The target is a HicB-like antitoxin of toxin-antitoxin system domain-containing protein from the Patescibacteria group.

Target sequence: MKRNVSLPVFIIKEQNYFVAYTPALDFAATGDSVESAKKSFSEAVNIFLDEIEEKGTLEEVLQEFGWQKINNTLKPPEVVSQTKETIKIPSFV

Starting nanobody, numbered sequentially along the chain: QVQLQESGGGLVQAGGSLRLSCAASGSISSLNFMTWYRQAPGKQREWVATMFGSTPLGYASSVEGRFTLSRDNAKNTVYLQMNSLKPEDTAVYYCNLRDRRRSYWGQGTQVTVSS

Computed backbone of the complex, before any changes:
């Protein structure tokens, strides 16, 4: 039986294409628009979850990404904050 | 460590066909993103098509209907069938494999479409 789960997804622009990324699965799907990247992300996640369920490794794999089993249900890690931090990097010449 | 080898490029007349291959070797998951990009001289690299596992996920609008992804799992090779080629398809085509956050690139294969 499947249930709905919300995952944090960040849309990142790289050069002239878009990447939909989730830290909950360490997944990065690409497309030529925000919408196509999100579509590819959703399809890939469904394929990934179906594969690890079929192999019987669903719990093991998700727990490696920080998912927790609570009341016989796997829950994704929670994003509690999103901030911008200033860092120093080497200068380019 | 993953290594990618593109092949199948060449010179073809407009309207013709080519099949590009991307052979992956090394220790990799079977569930990865295999993406074709292309870059023409003086232009930015552009996305062409993406496959996850054995499932084609999408194509750039400029190639949809003309290009088709497929995979030979026994050879661990992804193919890009390019039909109805146009001079604007001329570029170096790069294969990319993304396994989670790790990204690997091939050396590229030249495709030249003459009018």
């Amino acid at each position: 039986m499947k249930r709905n789960v919300s995952l944090p997804v960040f849309i990142i622009k790289e050069q002239n294409y878009f990447v939909a990324y989730t830290p909950a699965l360490d997944f990065a799907a690409t497309g030529d628009s925000v919408e196509s990247a999100k579509k590819s992300f959703s399809e890939a996640v469904n394929i990934f979850l179906d594969e690890i369920e079929e192999k019987g490794t669903l719990e093991e794999v998700l727990q490696e990404f920080g998912w927790q089993k609570i009341n016989n249900t796997l829950k994704p890690p929670e994003v509690v904050s999103q901030t911008k931090e200033t860092i120093k990097i080497p200068s380019f010449v | 460590q993953v290594q990618l080898q593109e092949s199948g490029g060449g010179l073809v007349q407009a309207g013709g066909s080519l099949r590009l291959s991307c052979a992956a070797s090394g220790s990799i998951s079977s569930l990865n993103f295999m993406t074709w990009y292309r870059q023409a001289p003086g232009k930015q690299r552009e996305w062409v098509a993406t496959m996850f596992g054995s499932t084609p996920l999408g194509y750039a609008s400029s190639v949809e209907g003309r290009f088709t992804l497929s995979r030979d799992n026994a050879k661990n090779t992804v193919y890009l069938q390019m039909n109805s080629l146009k001079p604007e398809d001329t570029a170096v085509y790069y294969c990319n494999l993304r396994d989670r956050r790790r990204s690997y690139w091939g050396q590229g294969t030249q495709v030249t479409v003459s009018s």

Every structure and binding outcome here comes from computer models of the complex, and none is measured.

The first candidate changes the binder's phenylalanine 33 to tryptophan in CDR1, phenylalanine 52 to tyrosine in CDR2 and arginine 98 to tryptophan in CDR3. It underperforms the starting design in silico. Neither has a reliable placement on the target, so contacts cannot explain the difference. The start remains the running best.

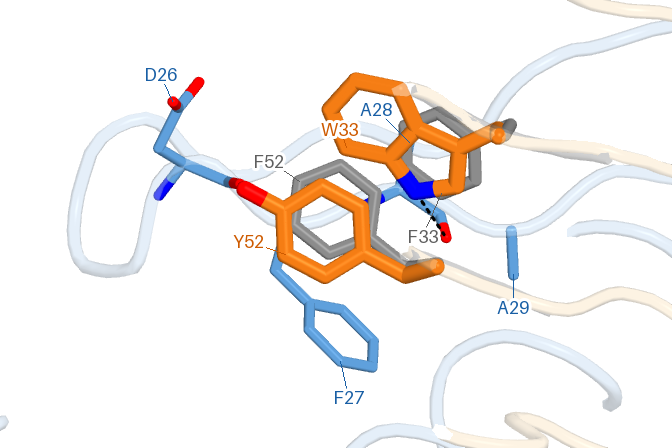
Phenylalanine 33 to tryptophan and phenylalanine 52 to tyrosine near target Asp26 to Ala29, with the old binder overlaid on the new pose (old side chains gray, new orange, target blue). Only one of the repeated predictions is pictured each time, with dashes for its possible hydrogen bonds; some don't hold up in repeat predictions, and the text doesn't count them.

Changing serine 30 to aspartate and phenylalanine 33 to methionine in CDR1, with glycine 58 to asparagine in CDR2, is predicted to strengthen binding. A defined pose emerges: Met33 rests on the target's strand residue Ala29, Asn58 hydrogen-bonds to its helical Ser40, and Asp30 makes no lasting contact. The credit cannot be divided, and all three enter the running best.

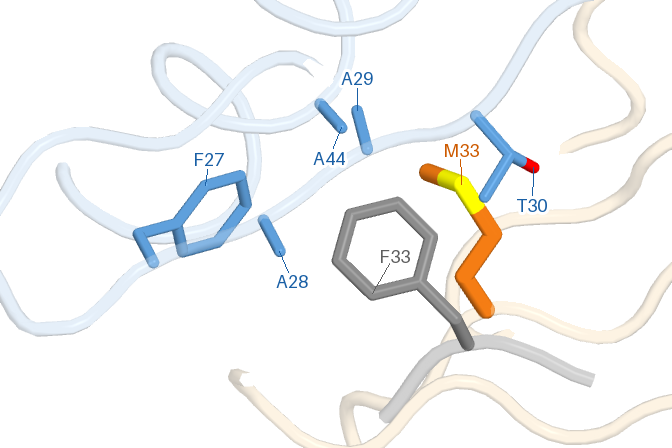
Phenylalanine 33 to methionine, with target Phe27 to Thr30 and Ala44.

With leucine 31 to arginine in CDR1, methionine 33 to isoleucine and phenylalanine 52 to asparagine, the modelled interface deteriorates. Leu31 had lain against target Phe48 and Glu51, Met33 against Ala29, and Phe52 against Phe27, Ala44, Ile47 and Phe48. The pose becomes uncertain, plausibly because polar groups suit this oily patch poorly, and the candidate is dropped.

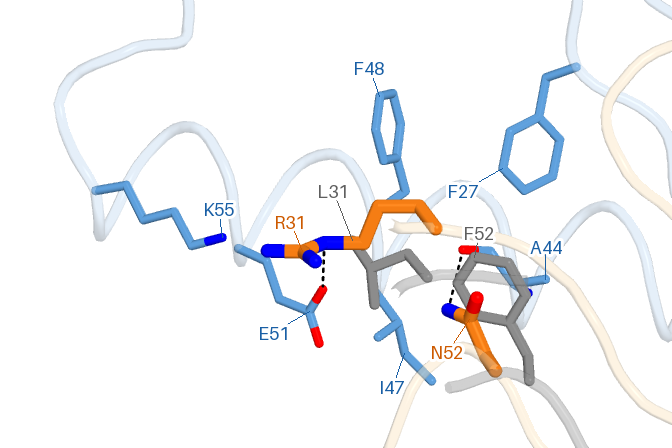
Leucine 31 to arginine and phenylalanine 52 to asparagine, near target Phe27, Ile47, Phe48 and Glu51.

Leucine 31 to isoleucine, asparagine 58 to serine and arginine 101 to leucine in CDR3 together leave predicted binding about level. Ile31 keeps target Phe48 and trades Glu51 for Phe27, while Leu101 touches target Tyr21 as arginine did. The hydrogen bond from position 58 to target Ser40 disappears, as does binder Leu57's contact there. Gains and losses may cancel, and nothing is kept.

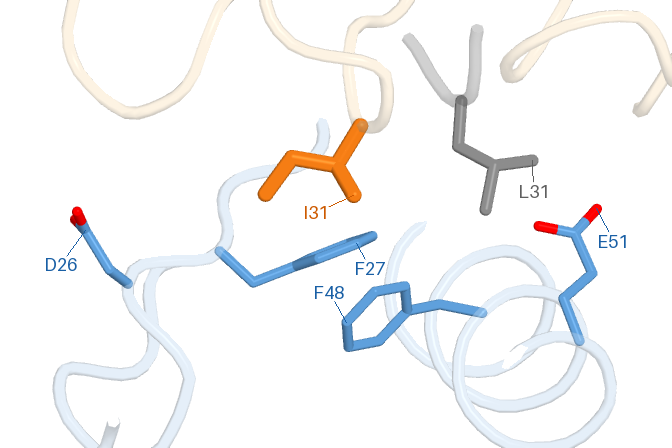
Leucine 31 to isoleucine, beside target Phe27, Phe48 and Glu51.

Asparagine 58 to leucine, on its own, is predicted to bind worse. Leucine is similar in size but cannot hydrogen-bond to target Ser40, and the binder no longer docks convincingly. Since the serine-bearing candidate held level without that bond, nonpolar bulk may be part of the problem. Asn58 stays.

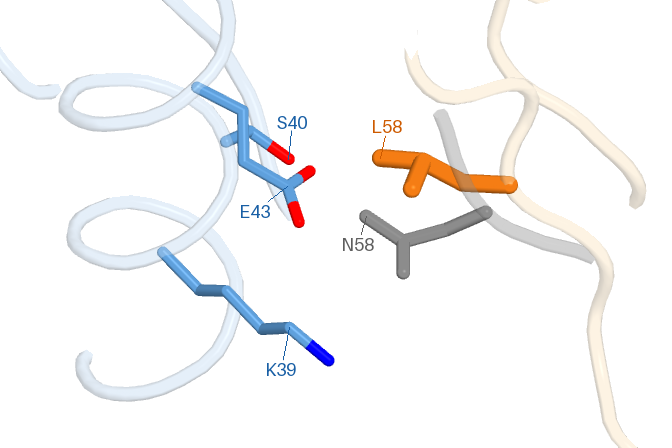
Asparagine 58 to leucine, overlaid on the earlier pose near target Lys39, Ser40 and Glu43.

A candidate with leucine 31 to tyrosine performs much like the running best in silico. The ring retains target Phe48 and reaches Ile52 in place of Glu51, while binder Arg100 loses its salt bridge to target Asp26. With no net gain, leucine is retained.

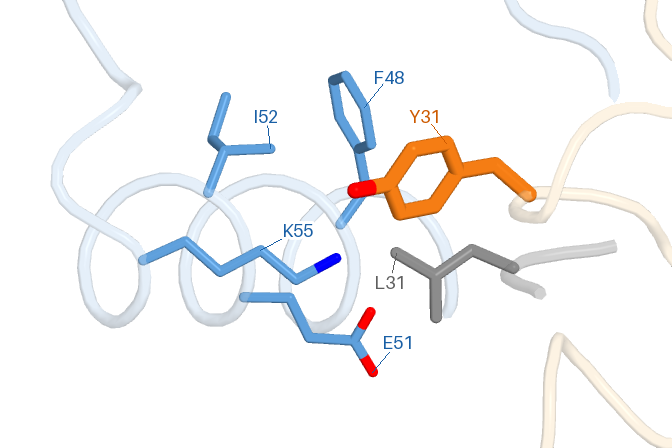
Leucine 31 to tyrosine, with target Phe48, Glu51 and Ile52.

Combining threonine 55 to leucine in CDR2, asparagine 58 to tryptophan and serine 103 to leucine in CDR3 is predicted to weaken binding. Thr55 had touched target Ile47 and Asn58 had bonded to Ser40, while Ser103 had no stable partner. No dependable pose remains, and the set is discarded. Bulk at 58 is a suspect, though it is not isolated here.

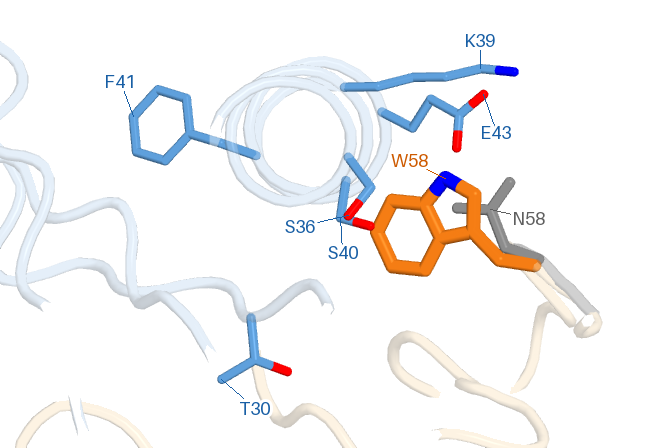
Asparagine 58 to tryptophan, overlaid on the earlier pose near target Ser36, Lys39 and Ser40.

Leucine 57 to isoleucine in CDR2 is predicted to bind far better. Leucine touched only target Ser40, whereas isoleucine also reaches Glu43 and Ala44, so branching nearer the backbone seems to fit this helix. The pose shifts: binder Met33 gains target Phe27, and framework Arg45 meets Gln15 and hydrogen-bonds to Tyr17. Binder Arg98 and Arg100 give up salt bridges to target Glu14 and Asp26, respectively. Ile57 joins the running best.

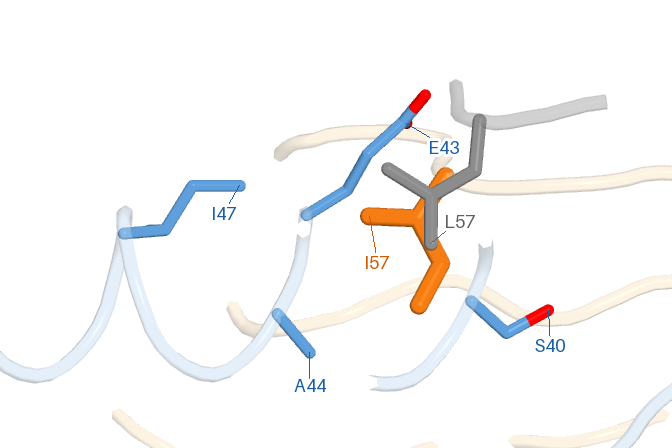
Leucine 57 to isoleucine, against target Ser40, Glu43, Ala44 and Ile47.

When the substitution is phenylalanine 52 to valine, the modelled interface deteriorates sharply. The ring had spanned target Phe27, Ala44, Ile47 and Phe48, and without it the model cannot place the binder reliably. Valine is hydrophobic but probably too short to bridge strand and helix, so Phe52 stays.

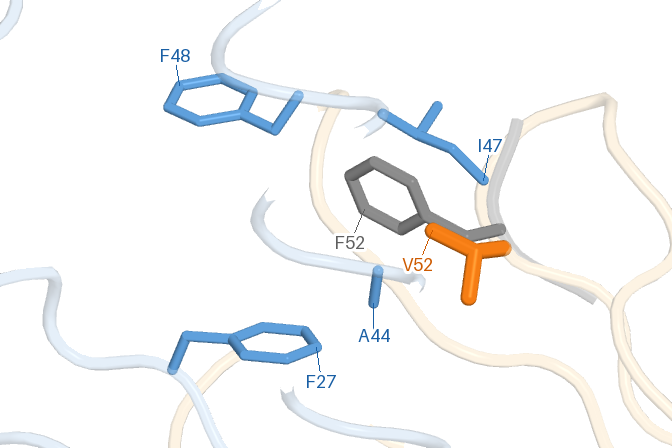
Phenylalanine 52 to valine, facing target Phe27, Ala44, Ile47 and Phe48.

Arginine 98 to lysine outperforms the running best in silico and is carried forward. The positive charge is conserved, and neither side chain holds a persistent target contact in this pose, so the contacts leave the gain unexplained.

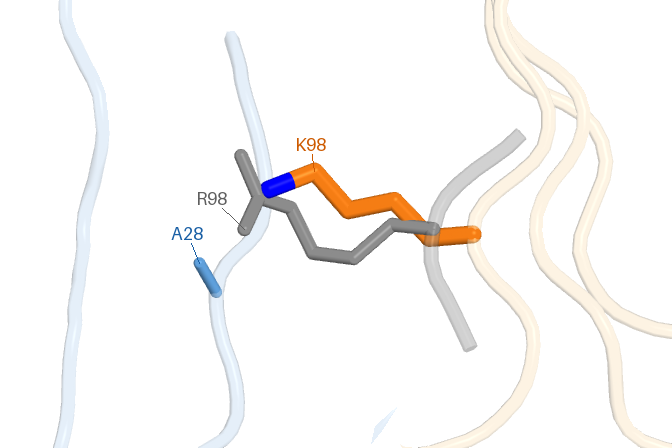
Arginine 98 to lysine, near target Ala28.

Isoleucine 57 to phenylalanine, asparagine 58 to aspartate and arginine 101 to aspartate together are predicted to weaken binding greatly. Ile57 had fitted against the target helix, Asn58 had bonded to Ser36 and Ser40, and Arg101 had formed a salt bridge with Asp26. The pose is now unresolved. Crowding at 57 or repulsion between Asp101 and target Asp26 could contribute, and none of the three is kept.

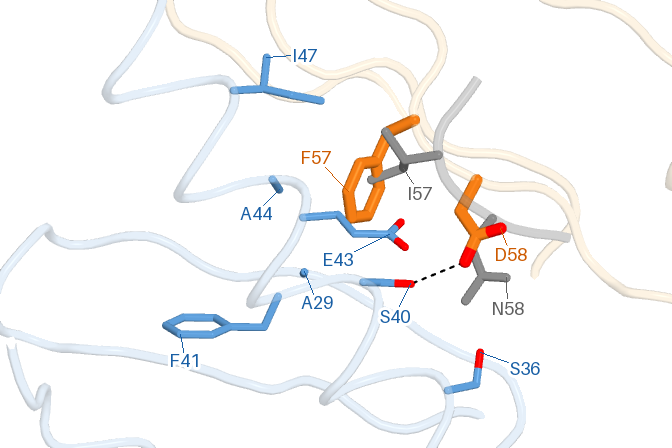
Isoleucine 57 to phenylalanine and asparagine 58 to aspartate, near target Ser36, Ser40, Glu43 and Ala44.

With threonine 50 to serine in CDR2, the modelled interface improves. Neither residue engages the target steadily, but binder Ile57 gains a backbone hydrogen bond to target Lys39. Removing a methyl group may let the loop settle differently. Ser50 enters the running best.

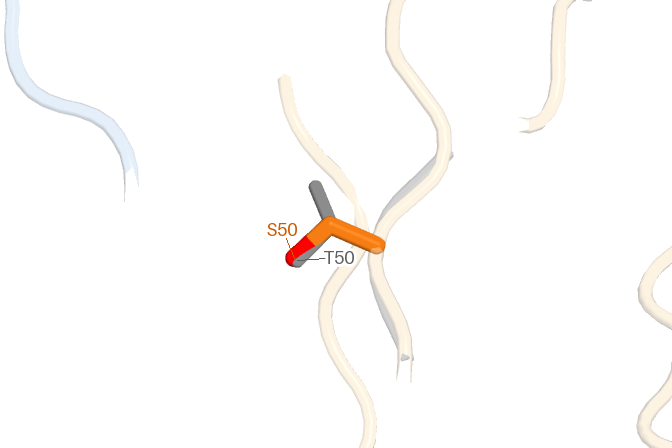
Threonine 50 to serine, with no target residue close enough to draw.

Asparagine 58 to glycine is predicted to bind worse. The amide had hydrogen-bonded to target Ser40 and to both the side chain and backbone of Ser36, whereas glycine only grazes Ser40. Binder Ile57 also loses its bond to target Lys39. Binder Leu31 exchanges Glu51 for target Leu25, Phe27 and Phe65, apparently without compensating, so asparagine remains.

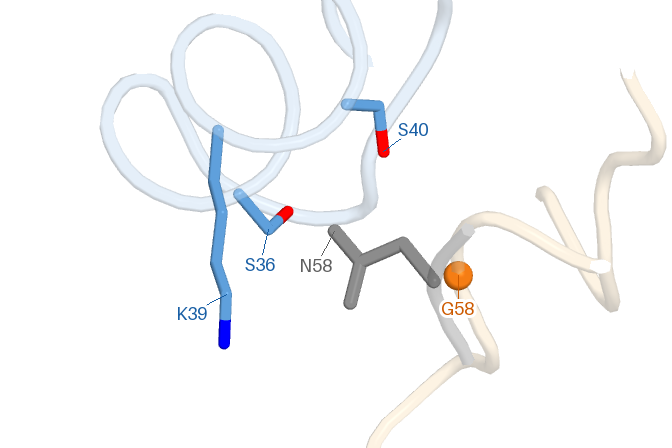
Asparagine 58 to glycine, beside target Ser36, Lys39 and Ser40.

Methionine 33 to glutamate underperforms by a wide margin in silico. Methionine had covered target Phe27 and Ala29, but glutamate merely brushes Ala28, Ala29 and Thr30. A charge is probably costly against this largely nonpolar strand. Despite a new contact between framework Gln44 and target Asn16, the substitution is dropped.

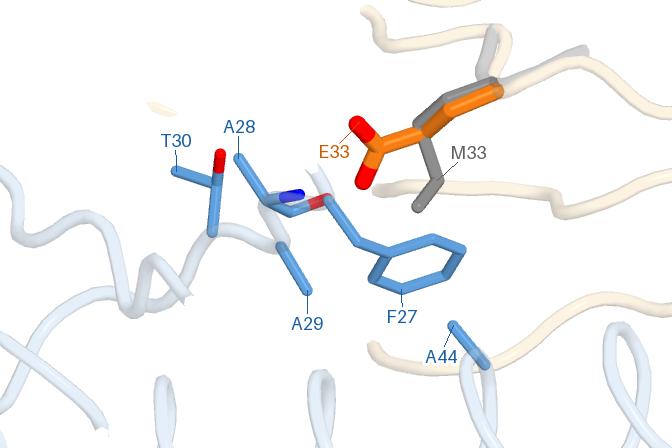
Methionine 33 to glutamate, over target Phe27 to Thr30.

Arginine 102 to glutamine in CDR3 makes little difference to predicted binding. Neither residue has a regular partner on the target, which suggests the charge matters little here. The running best is unchanged.

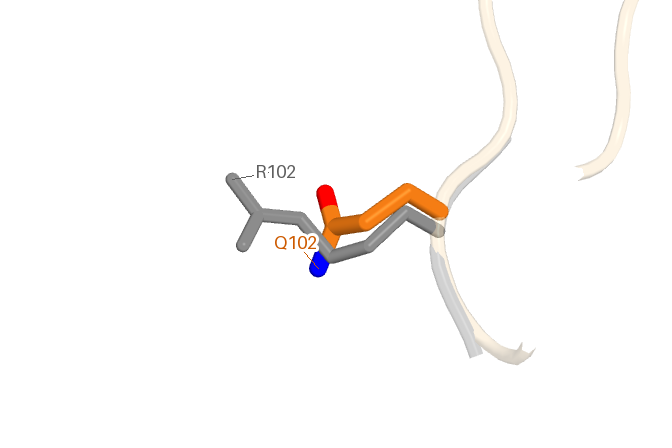
Arginine 102 to glutamine, with no target residue within drawing range.

For phenylalanine 52 to arginine, predicted binding is far weaker. The ring's packing on target Phe27, Ala44, Ile47 and Phe48 gives way to an uncertain pose. Arginine has the length valine lacked but brings charge to a hydrophobic site, so both size and nonpolar character seem necessary. Phenylalanine is kept.

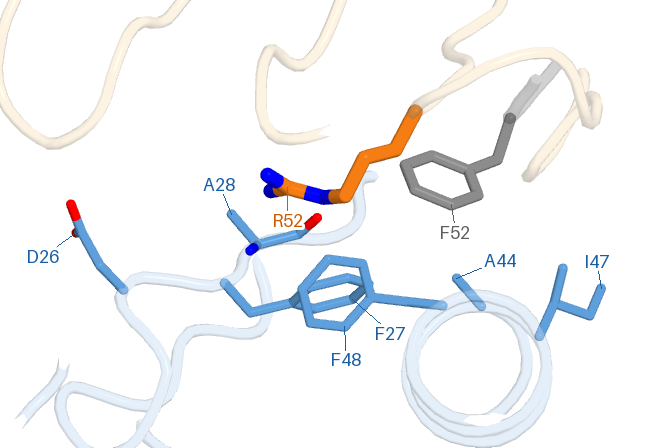
Phenylalanine 52 to arginine, near target Phe27, Ala44, Ile47 and Phe48.

Leucine 31 to phenylalanine is predicted to bind much worse and is set aside. Leucine had rested on target Phe48 and Glu51, and the variant finds no trustworthy placement. The contacts do not explain why tyrosine was tolerated, although that candidate preceded the pose shift and may have had more room.

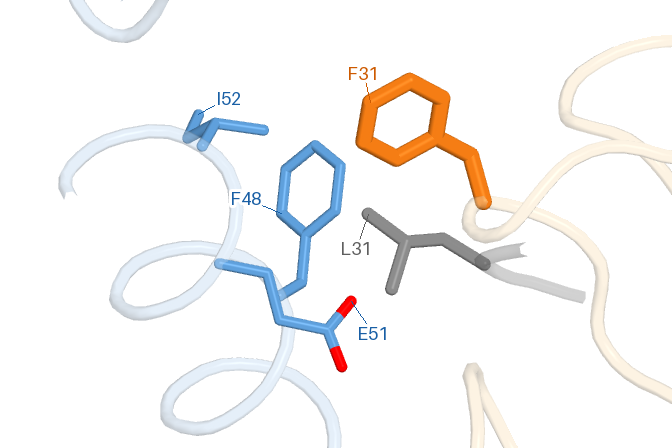
Leucine 31 to phenylalanine, with target Phe48, Glu51 and Ile52.

Under leucine 31 to glutamine, isoleucine 57 to tyrosine and asparagine 58 to glycine, the modelled interface deteriorates markedly. Gln31 keeps target Phe48 but loses Glu51. Tyr57 touches target Ala29, Ser40 and Ala44 but gives up Glu43 and the Lys39 bond, and Gly58 forfeits the serine hydrogen bonds. Binder Phe52 loses target Ala44, while Met33 gains Ala28. Gly58 was unfavorable alone, but the others' shares are unknown. None is kept.

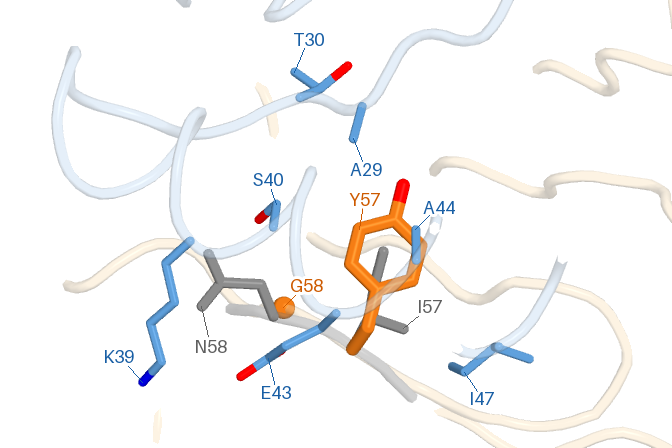
Isoleucine 57 to tyrosine and asparagine 58 to glycine, near target Ala29, Lys39, Ser40, Glu43 and Ala44.

Serine 103 to glutamine leaves predicted binding essentially unchanged. Neither polar side chain stays in touch with the target, and serine is retained.

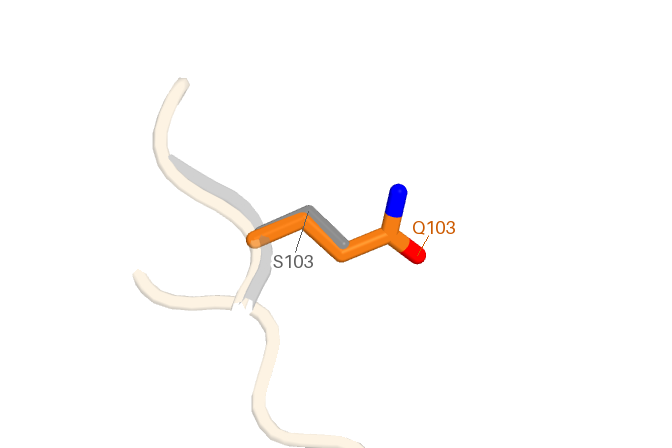
Serine 103 to glutamine, with no target residue near enough to show.

The overall best carries Asp30, Met33, Ser50, Ile57, Asn58 and Lys98. It has a confidently modelled interface and is predicted to bind far better than the start.

Final sequence: QVQLQESGGGLVQAGGSLRLSCAASGSISDLNMMTWYRQAPGKQREWVASMFGSTPINYASSVEGRFTLSRDNAKNTVYLQMNSLKPEDTAVYYCNLKDRRRSYWGQGTQVTVSS

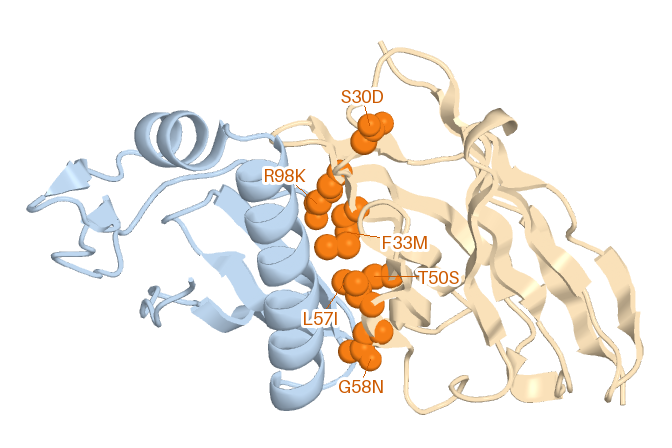
The final complex, target pale blue and binder pale orange, with side chains that differ from the start as orange spheres.

The predictions favor a binder that covers the hydrophobic patch between the target's strand and helix. This means a large nonpolar ring at binder position 52, as phenylalanine provides, flexible methionine at 33 over target Phe27 and Ala29, and leucine at 31 against Phe48. Along the helix, they favor isoleucine at 57 and a compact hydrogen-bonding side chain at 58, preferably asparagine, facing target Ser36 and Ser40. Serine at 50 and lysine at 98 appear to help indirectly.

Binder Arg101 pairs with target Asp26. Framework residues, never varied here, extend the modelled interface: Tyr37, Gln44, Arg45 and Trp47 gather around target Gln15 to Tyr17, while Trp47, Ala60 and Ser61 meet Asp32. Binder positions 102 and 103 each tolerate glutamine.

The predictions argue against glutamate at 33, a short or charged side chain at 52, phenylalanine at 31, and leucine or glycine at 58. Aromatic rings at 57 and 58 also look unfavorable, though they appear only alongside other substitutions.